Biochemist: What surface does the binder cover on this target, a DUF370 domain-containing protein from a Clostridiaceae bacterium?

Structural biologist: It covers a largely hydrophobic set of strands and the helices beside them, with charged residues around the rim. All structures and outcomes here are computed, with a model judging each swap's effect on binding, and nothing is measured.

Biochemist: The target sequence is: MYVHIGGEYVVSDRFIVAIIDLDHVYPHQTDMKRFLMAQEKSGRMEYIGTELPQSLIITMDRSFVSPLSSQTIVQRMLKGAENQEKTIPKSM

The starting minibinder, our first parent, is: MSEREKRKLEFKKEAQKALKKAVKKSKKKEELFEKVIKELIKVEEKYLKKYGPKFFKDLNLPSEEGSSSDPESSIVVVVSANKFQ

The two are predicted to dock like this:
């Protein structure tokens, strides 16, 4: 099942490790800053668009910073999984 | 399934287990994100040490032709302060 995570990016939900809400990132969170810097230095960070980031999507290979809320991405994942199981005939 | 795909799935499962534990132990919004990221760093460092830097940089993404849904593979850890009120 593929999920739109913002911009032109589409990823498989099997690829996603975690979705982190960035709305509540506080200035004293030094481990968050260190993680983001390490990902960017190793070329494993992708920024989706130029809008204010709302979520961090961690996958098996790289991380994405998305302007979509974590709630929006989760809702898309739930709808996509539901549709694939219930609405797609296997014999088509 | 290739050895590379098996190792990445191991990483995903271990990371998700560690993240879920960190979420359950967190009692404050500030503590939540700090603890989650600290646990993620630990798991990433483990796999970096075990398999080397190519583990994360060799980005031959999995083919889409595999099974469309594996219940264990579809489980995602969502970390949001709003969901712990």
């Amino acid at each position: 099942m593929y999920v739109h995570i913002g911009g032109e990016y589409v990823v498989s939900d099997r690829f996603i490790v975690a979705i982190i809400d960035l709305d509540h990132v506080y200035p004293h969170q030094t481990d968050m800053k260190r993680f983001l810097m390490a990902q960017e230095k190793s070329g494993r960070m992708e920024y989706i668009g130029t809008e204010l980031p709302q979520s961090l999507i961690i996958t098996m290979d790289r991380s994405f910073v998305s302007p979509l809320s974590s709630q929006t991405i989760v809702q898309r994942m739930l709808k996509g999984a539901e549709n694939q199981e219930k609405t797609i005939p296997k014999s088509m | 399934m290739s050895e590379r795909e098996k190792r990445k799935l191991e990483f995903k499962k271990e990371a998700q287990k560690a993240l879920k534990k960190a979420v359950k132990k967190s009692k404050k919004k500030e503590e939540l994100f700090e603890k989650v990221i600290k646990e993620l760093i630990k798991v990433e460092e483990k796999y970096l040490k075990k398999y080397g830097p190519k583990f994360f940089k060799d980005l031959n993404l999995p083919s889409e032709e595999g099974s469309s849904s594996d219940p264990e593979s579809s489980i995602v850890v969502v970390v949001s302060a709003n969901k712990f009120q």

What does the swap E44R do in the binder's second helix?

Structural biologist: It is predicted to destabilize the complex. The binder's E44 hydrogen-bonds to target Q39 and forms a salt bridge with target R44, and the candidate has no reliable pose. Arginine would probably turn that attraction into repulsion.

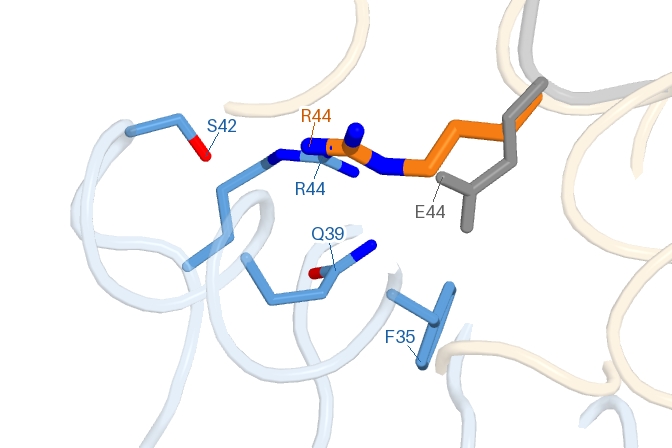
Binder swap E44R overlaid on the parent's pose near target F35, Q39 and R44, with the old side chain gray, the new one orange and target residues blue. In every panel, a dashed line is a polar contact in that particular model; some don't hold up in repeat predictions, and the text doesn't count them.

Biochemist: And E44S?

Structural biologist: This also scores below the parent, with no dependable placement. Serine is neutral and short, so avoiding repulsion seems insufficient: the site apparently needs glutamate's reach and charge.

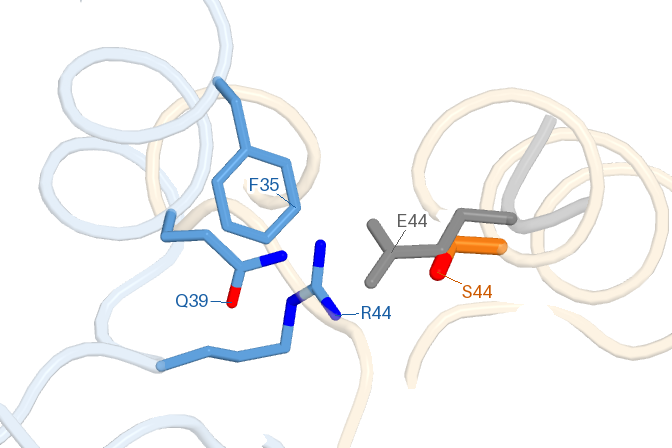
Binder swap E44S overlaid on the parent's pose, with target F35, Q39 and R44.

Biochemist: What about E34Y, earlier in that helix?

Structural biologist: It scores far below the parent. The binder's E34 lies against target D31, an awkward pairing of like charges, yet with tyrosine the model cannot settle on a pose. The ring may be too bulky, but the contacts don't establish why.

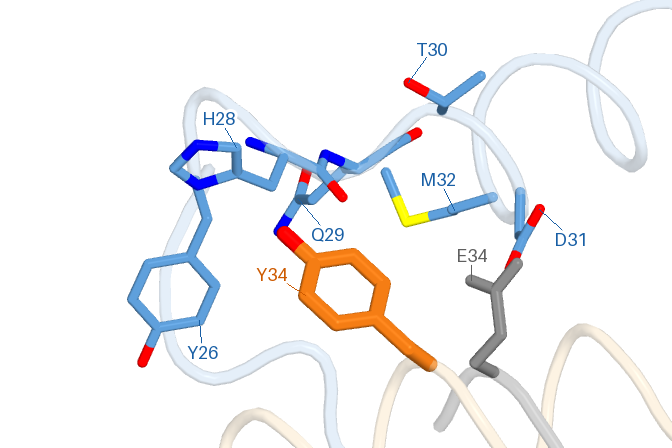
Binder swap E34Y beside target Y26, Q29, T30, D31 and M32.

Biochemist: How does F56I fare in the binder's third helix?

Structural biologist: The prediction is a strongly destabilized complex. The binder's F56 rests against target R44, and the isoleucine candidate cannot be placed with confidence. A flat aromatic face suits arginine, and a branched aliphatic group is probably a poor substitute.

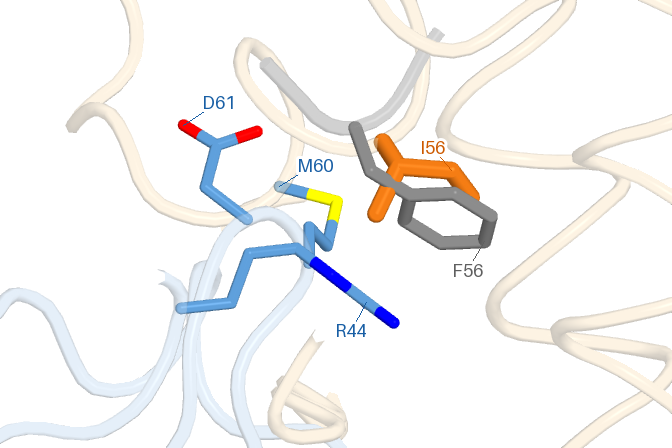
Binder swap F56I overlaid on the parent's pose, with target R44, M60 and D61.

Biochemist: What happens with E64D, in a binder loop?

Structural biologist: It scores level with the parent, which stays. The binder's E64 hydrogen-bonds to and leans on target Y2, while the shorter aspartate only grazes target Y2, S12 and R14. That hydrogen bond appears dispensable.

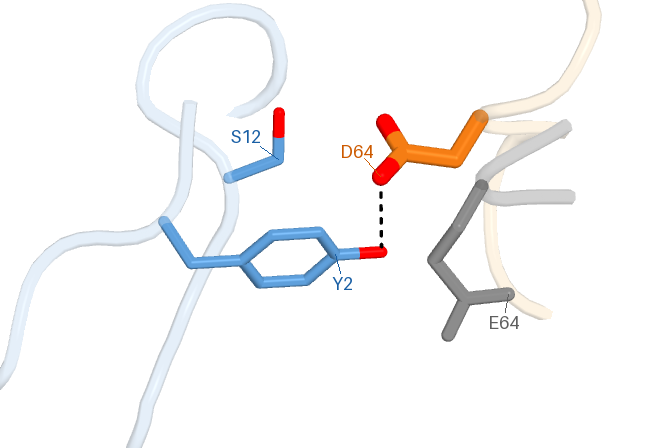
Binder swap E64D near target Y2 and S12.

Biochemist: And L19N, in the binder's first helix?

Structural biologist: That candidate scores far below the parent and has no trustworthy pose. The binder's L19 only brushes target A18, so direct contact explains little. Asparagine is polar and a poor helix former, and may disturb the binder's own fold.

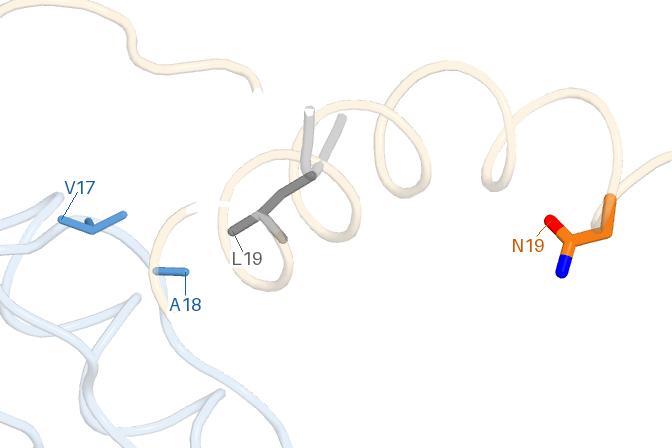
Binder swap L19N overlaid on the parent's pose, with target V17 and A18.

Biochemist: What does A15F do, a turn away?

Structural biologist: It is predicted to destabilize the complex severely. The binder's A15 makes only glancing contact with target V17, and phenylalanine leaves the docking uncertain. There is probably no room for a ring here.

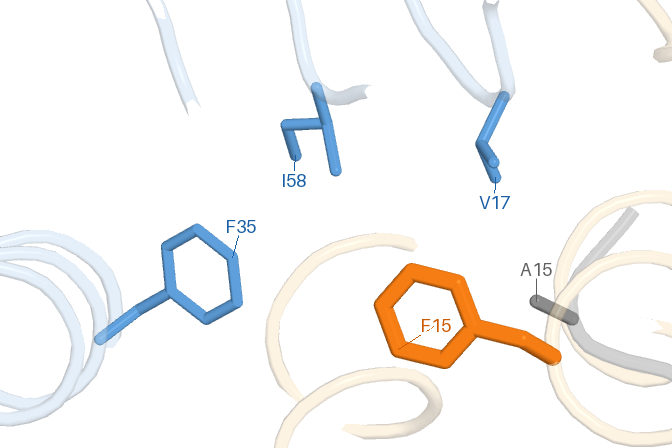
Binder swap A15F among target V17, F35 and I58.

Biochemist: How about S69D, in the binder's long loop?

Structural biologist: This swap is predicted to stabilize the complex, so the candidate becomes the parent. Neither serine nor aspartate keeps a steady contact with the target. Elsewhere, binder L9 now meets target M60, and binder V77 gains a backbone hydrogen bond with target V17 and packing against A18. The effect seems indirect, perhaps through the loop's shape.

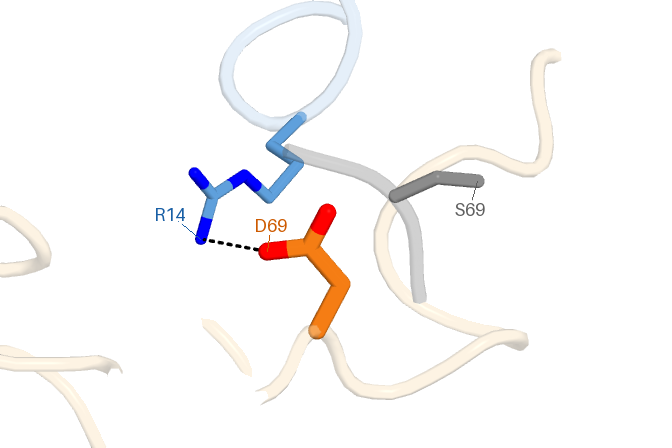
Binder swap S69D near target R14, with the old binder overlaid on the new pose.

Biochemist: With D69 in place, what does L61M do?

Structural biologist: The score is essentially unchanged, and the parent stays. The binder's L61 skims target F15, while methionine skims that residue plus Y2, V10, V11 and S12. Binder K8 also loses its hydrogen bond to the target's M60 backbone. A wider spread of light contacts brings no evident gain.

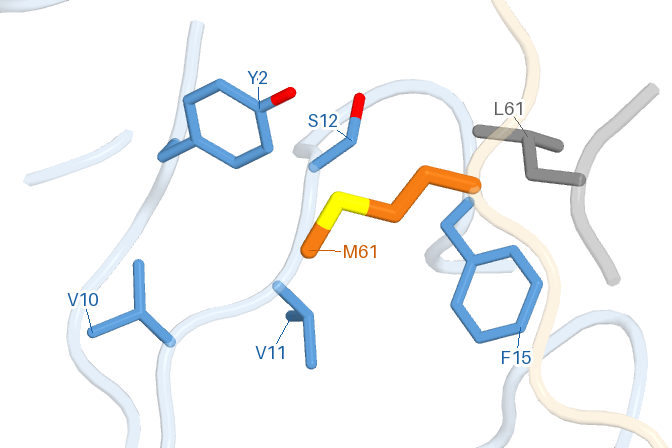
Binder swap L61M with target Y2, V10, V11, S12 and F15.

Biochemist: And S74H, further along the loop?

Structural biologist: It scores above the parent and is carried forward. The binder's S74 hardly reaches target D13 and R14, whereas histidine lies against both and hydrogen-bonds to D13. A larger polar ring seems to suit this charged rim, even though binder K8 loses its salt bridge with target D61.

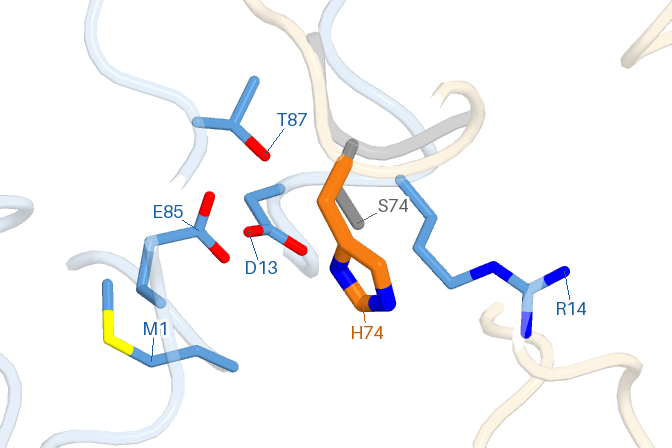
Binder swap S74H with target M1, D13, R14, E85 and T87.

Biochemist: What about V76G, just before the binder's strand?

Structural biologist: The model predicts a less stable complex. The binder's V76 nestles against target I16, A18, I19 and M77, but glycine only grazes I16 and V17. Binder I75 picks up target M77 and L78, while binder K12 loses hydrogen bonds to the target's D13 and I16 backbone, and binder F33 loses target V25. Removing the side chain probably both empties a hydrophobic site and loosens the chain.

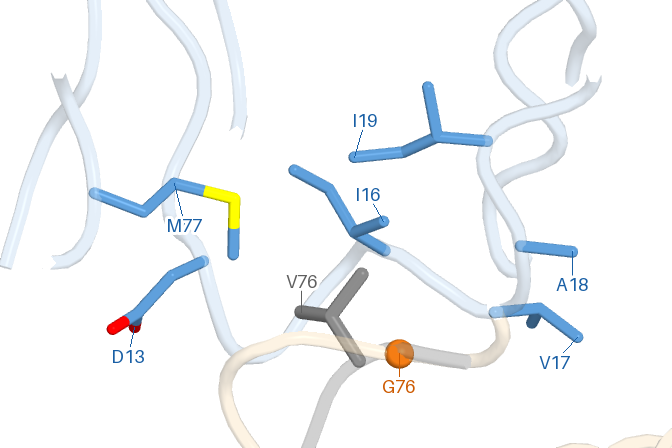
Binder swap V76G with target D13, I16, V17, A18, I19 and M77.

Biochemist: How does F11I fare in the first helix?

Structural biologist: It falls far below the parent, with no convincing pose. The binder's F11 sits against target M60. Methionine packs well on aromatic rings, and isoleucine probably cannot supply the same broad surface.

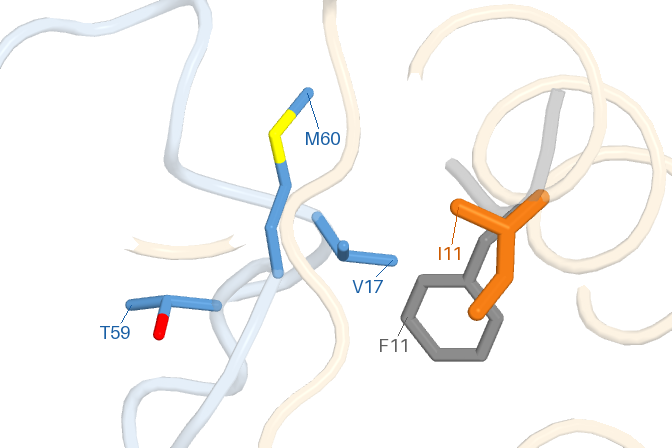
Binder swap F11I overlaid on the parent's pose, with target V17, T59 and M60.

Biochemist: And I41M, in the second helix?

Structural biologist: It scores about the same, so the parent keeps I41. Both side chains lie against target F35, which suggests that either hydrophobic shape serves.

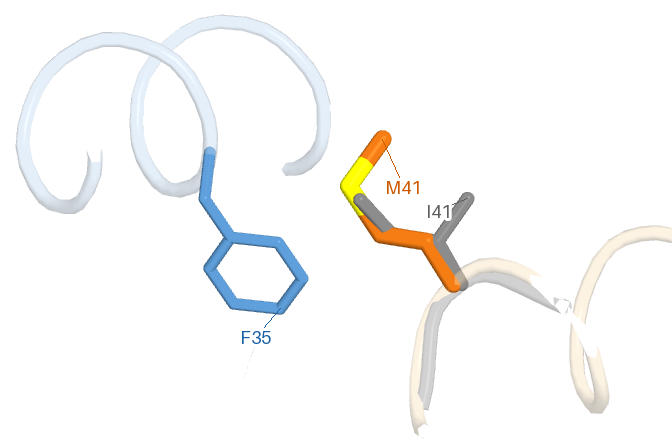
Binder swap I41M beside target F35.

Biochemist: What does I37F do, one turn earlier?

Structural biologist: It is predicted to stabilize the complex, giving a new parent. The binder's I37 contacts target M32 and F35, and phenylalanine keeps both while adding I20, D31 and L56. Binder I41 also gains target D31, though binder F33 loses M32. The ring seems to fill a mostly hydrophobic hollow that isoleucine leaves partly empty.

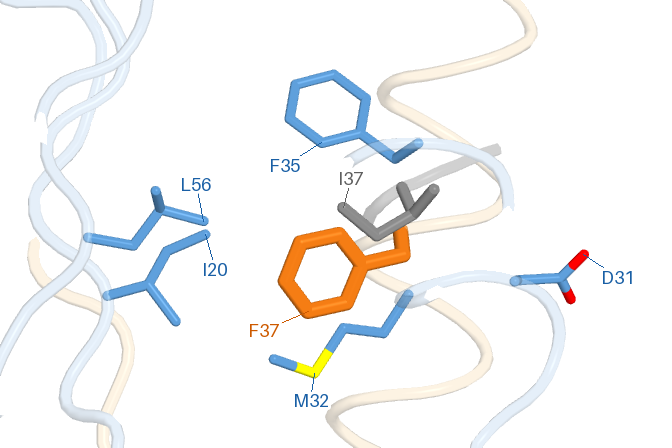
Binder swap I37F among target I20, D31, M32, F35 and L56.

Biochemist: What does E44R do on this parent?

Structural biologist: Here it scores far below the parent, again without a reliable pose. The binder's E44 now lies against target F35 as well as bonding to Q39 and R44. The added packing nearby apparently cannot offset the charge reversal.

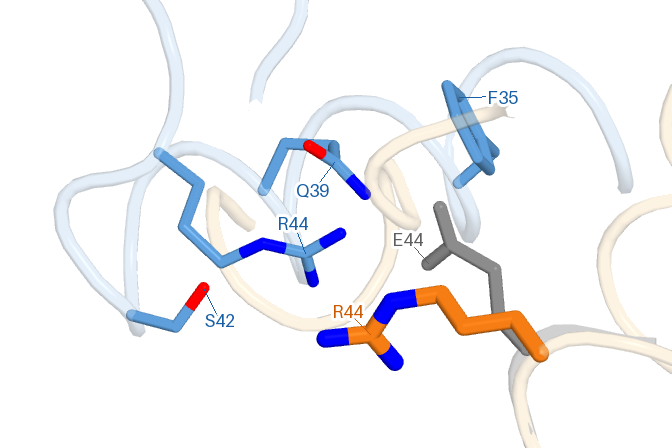
Binder swap E44R overlaid on the parent's pose, with target F35, Q39, S42 and R44.

Biochemist: And K57Q, in the third helix?

Structural biologist: Predicted stability stays about the same, and the swap is not kept. Neither lysine nor glutamine has a lasting contact with the target, so charge here seems to matter little.

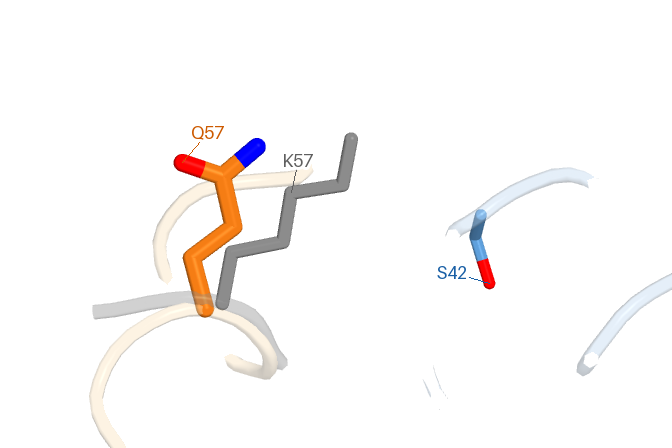
Binder swap K57Q with target S42.

Biochemist: How about Q16H, in the first helix?

Structural biologist: The candidate scores below the parent. Like the binder's Q16, histidine hydrogen-bonds to the backbone of target V17, and it adds packing on that residue. Contact with target A18 shifts from binder V77 to V76. These changes don't clearly explain the drop.

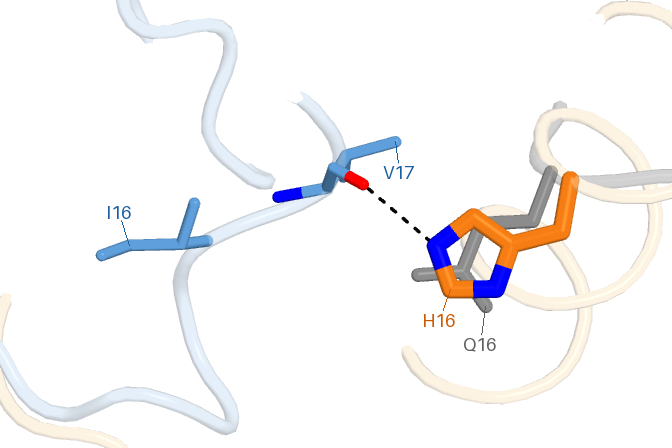
Binder swap Q16H beside target I16 and V17.

Biochemist: Which design comes out best overall?

Structural biologist: The one carrying S69D, S74H and I37F, which scores far above the start and has a confidently predicted interface. Its sequence is: MSEREKRKLEFKKEAQKALKKAVKKSKKKEELFEKVFKELIKVEEKYLKKYGPKFFKDLNLPSEEGSSDDPESHIVVVVSANKFQ

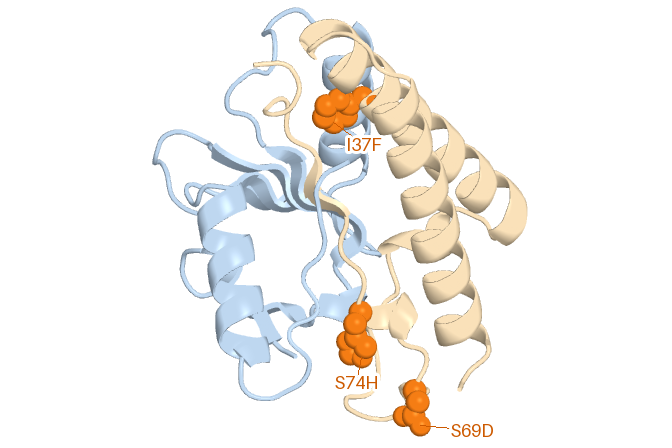
The final complex, with the target pale blue, the binder pale orange and the side chains that differ from the start as orange spheres.

Biochemist: So what does this target want from a binder?

Structural biologist: The predictions favor a short strand, binder V77 to V79, pairing with the backbone of target V17, I19 and D21, with hydrophobic packing around it. That means aromatic rings at binder 37 for the hollow by target I20, M32, F35 and L56, at 11 for target M60, and at 56 for target R44. Valine suits binder 76, and either isoleucine or methionine suits 41.

At the rim, they favor binder E44 facing target Q39 and R44, binder H74 against target D13 and R14, and binder Q16 by the target's V17 backbone. Binder D69 appears to help indirectly, while 57, 61 and 64 tolerate the conservative swaps tried.

On the binder, they argue against arginine or serine at 44, isoleucine at 11 or 56, glycine at 76 and asparagine at 19. Rings are not favored everywhere either: phenylalanine at 15, histidine at 16 and tyrosine at 34 are all predicted to weaken binding.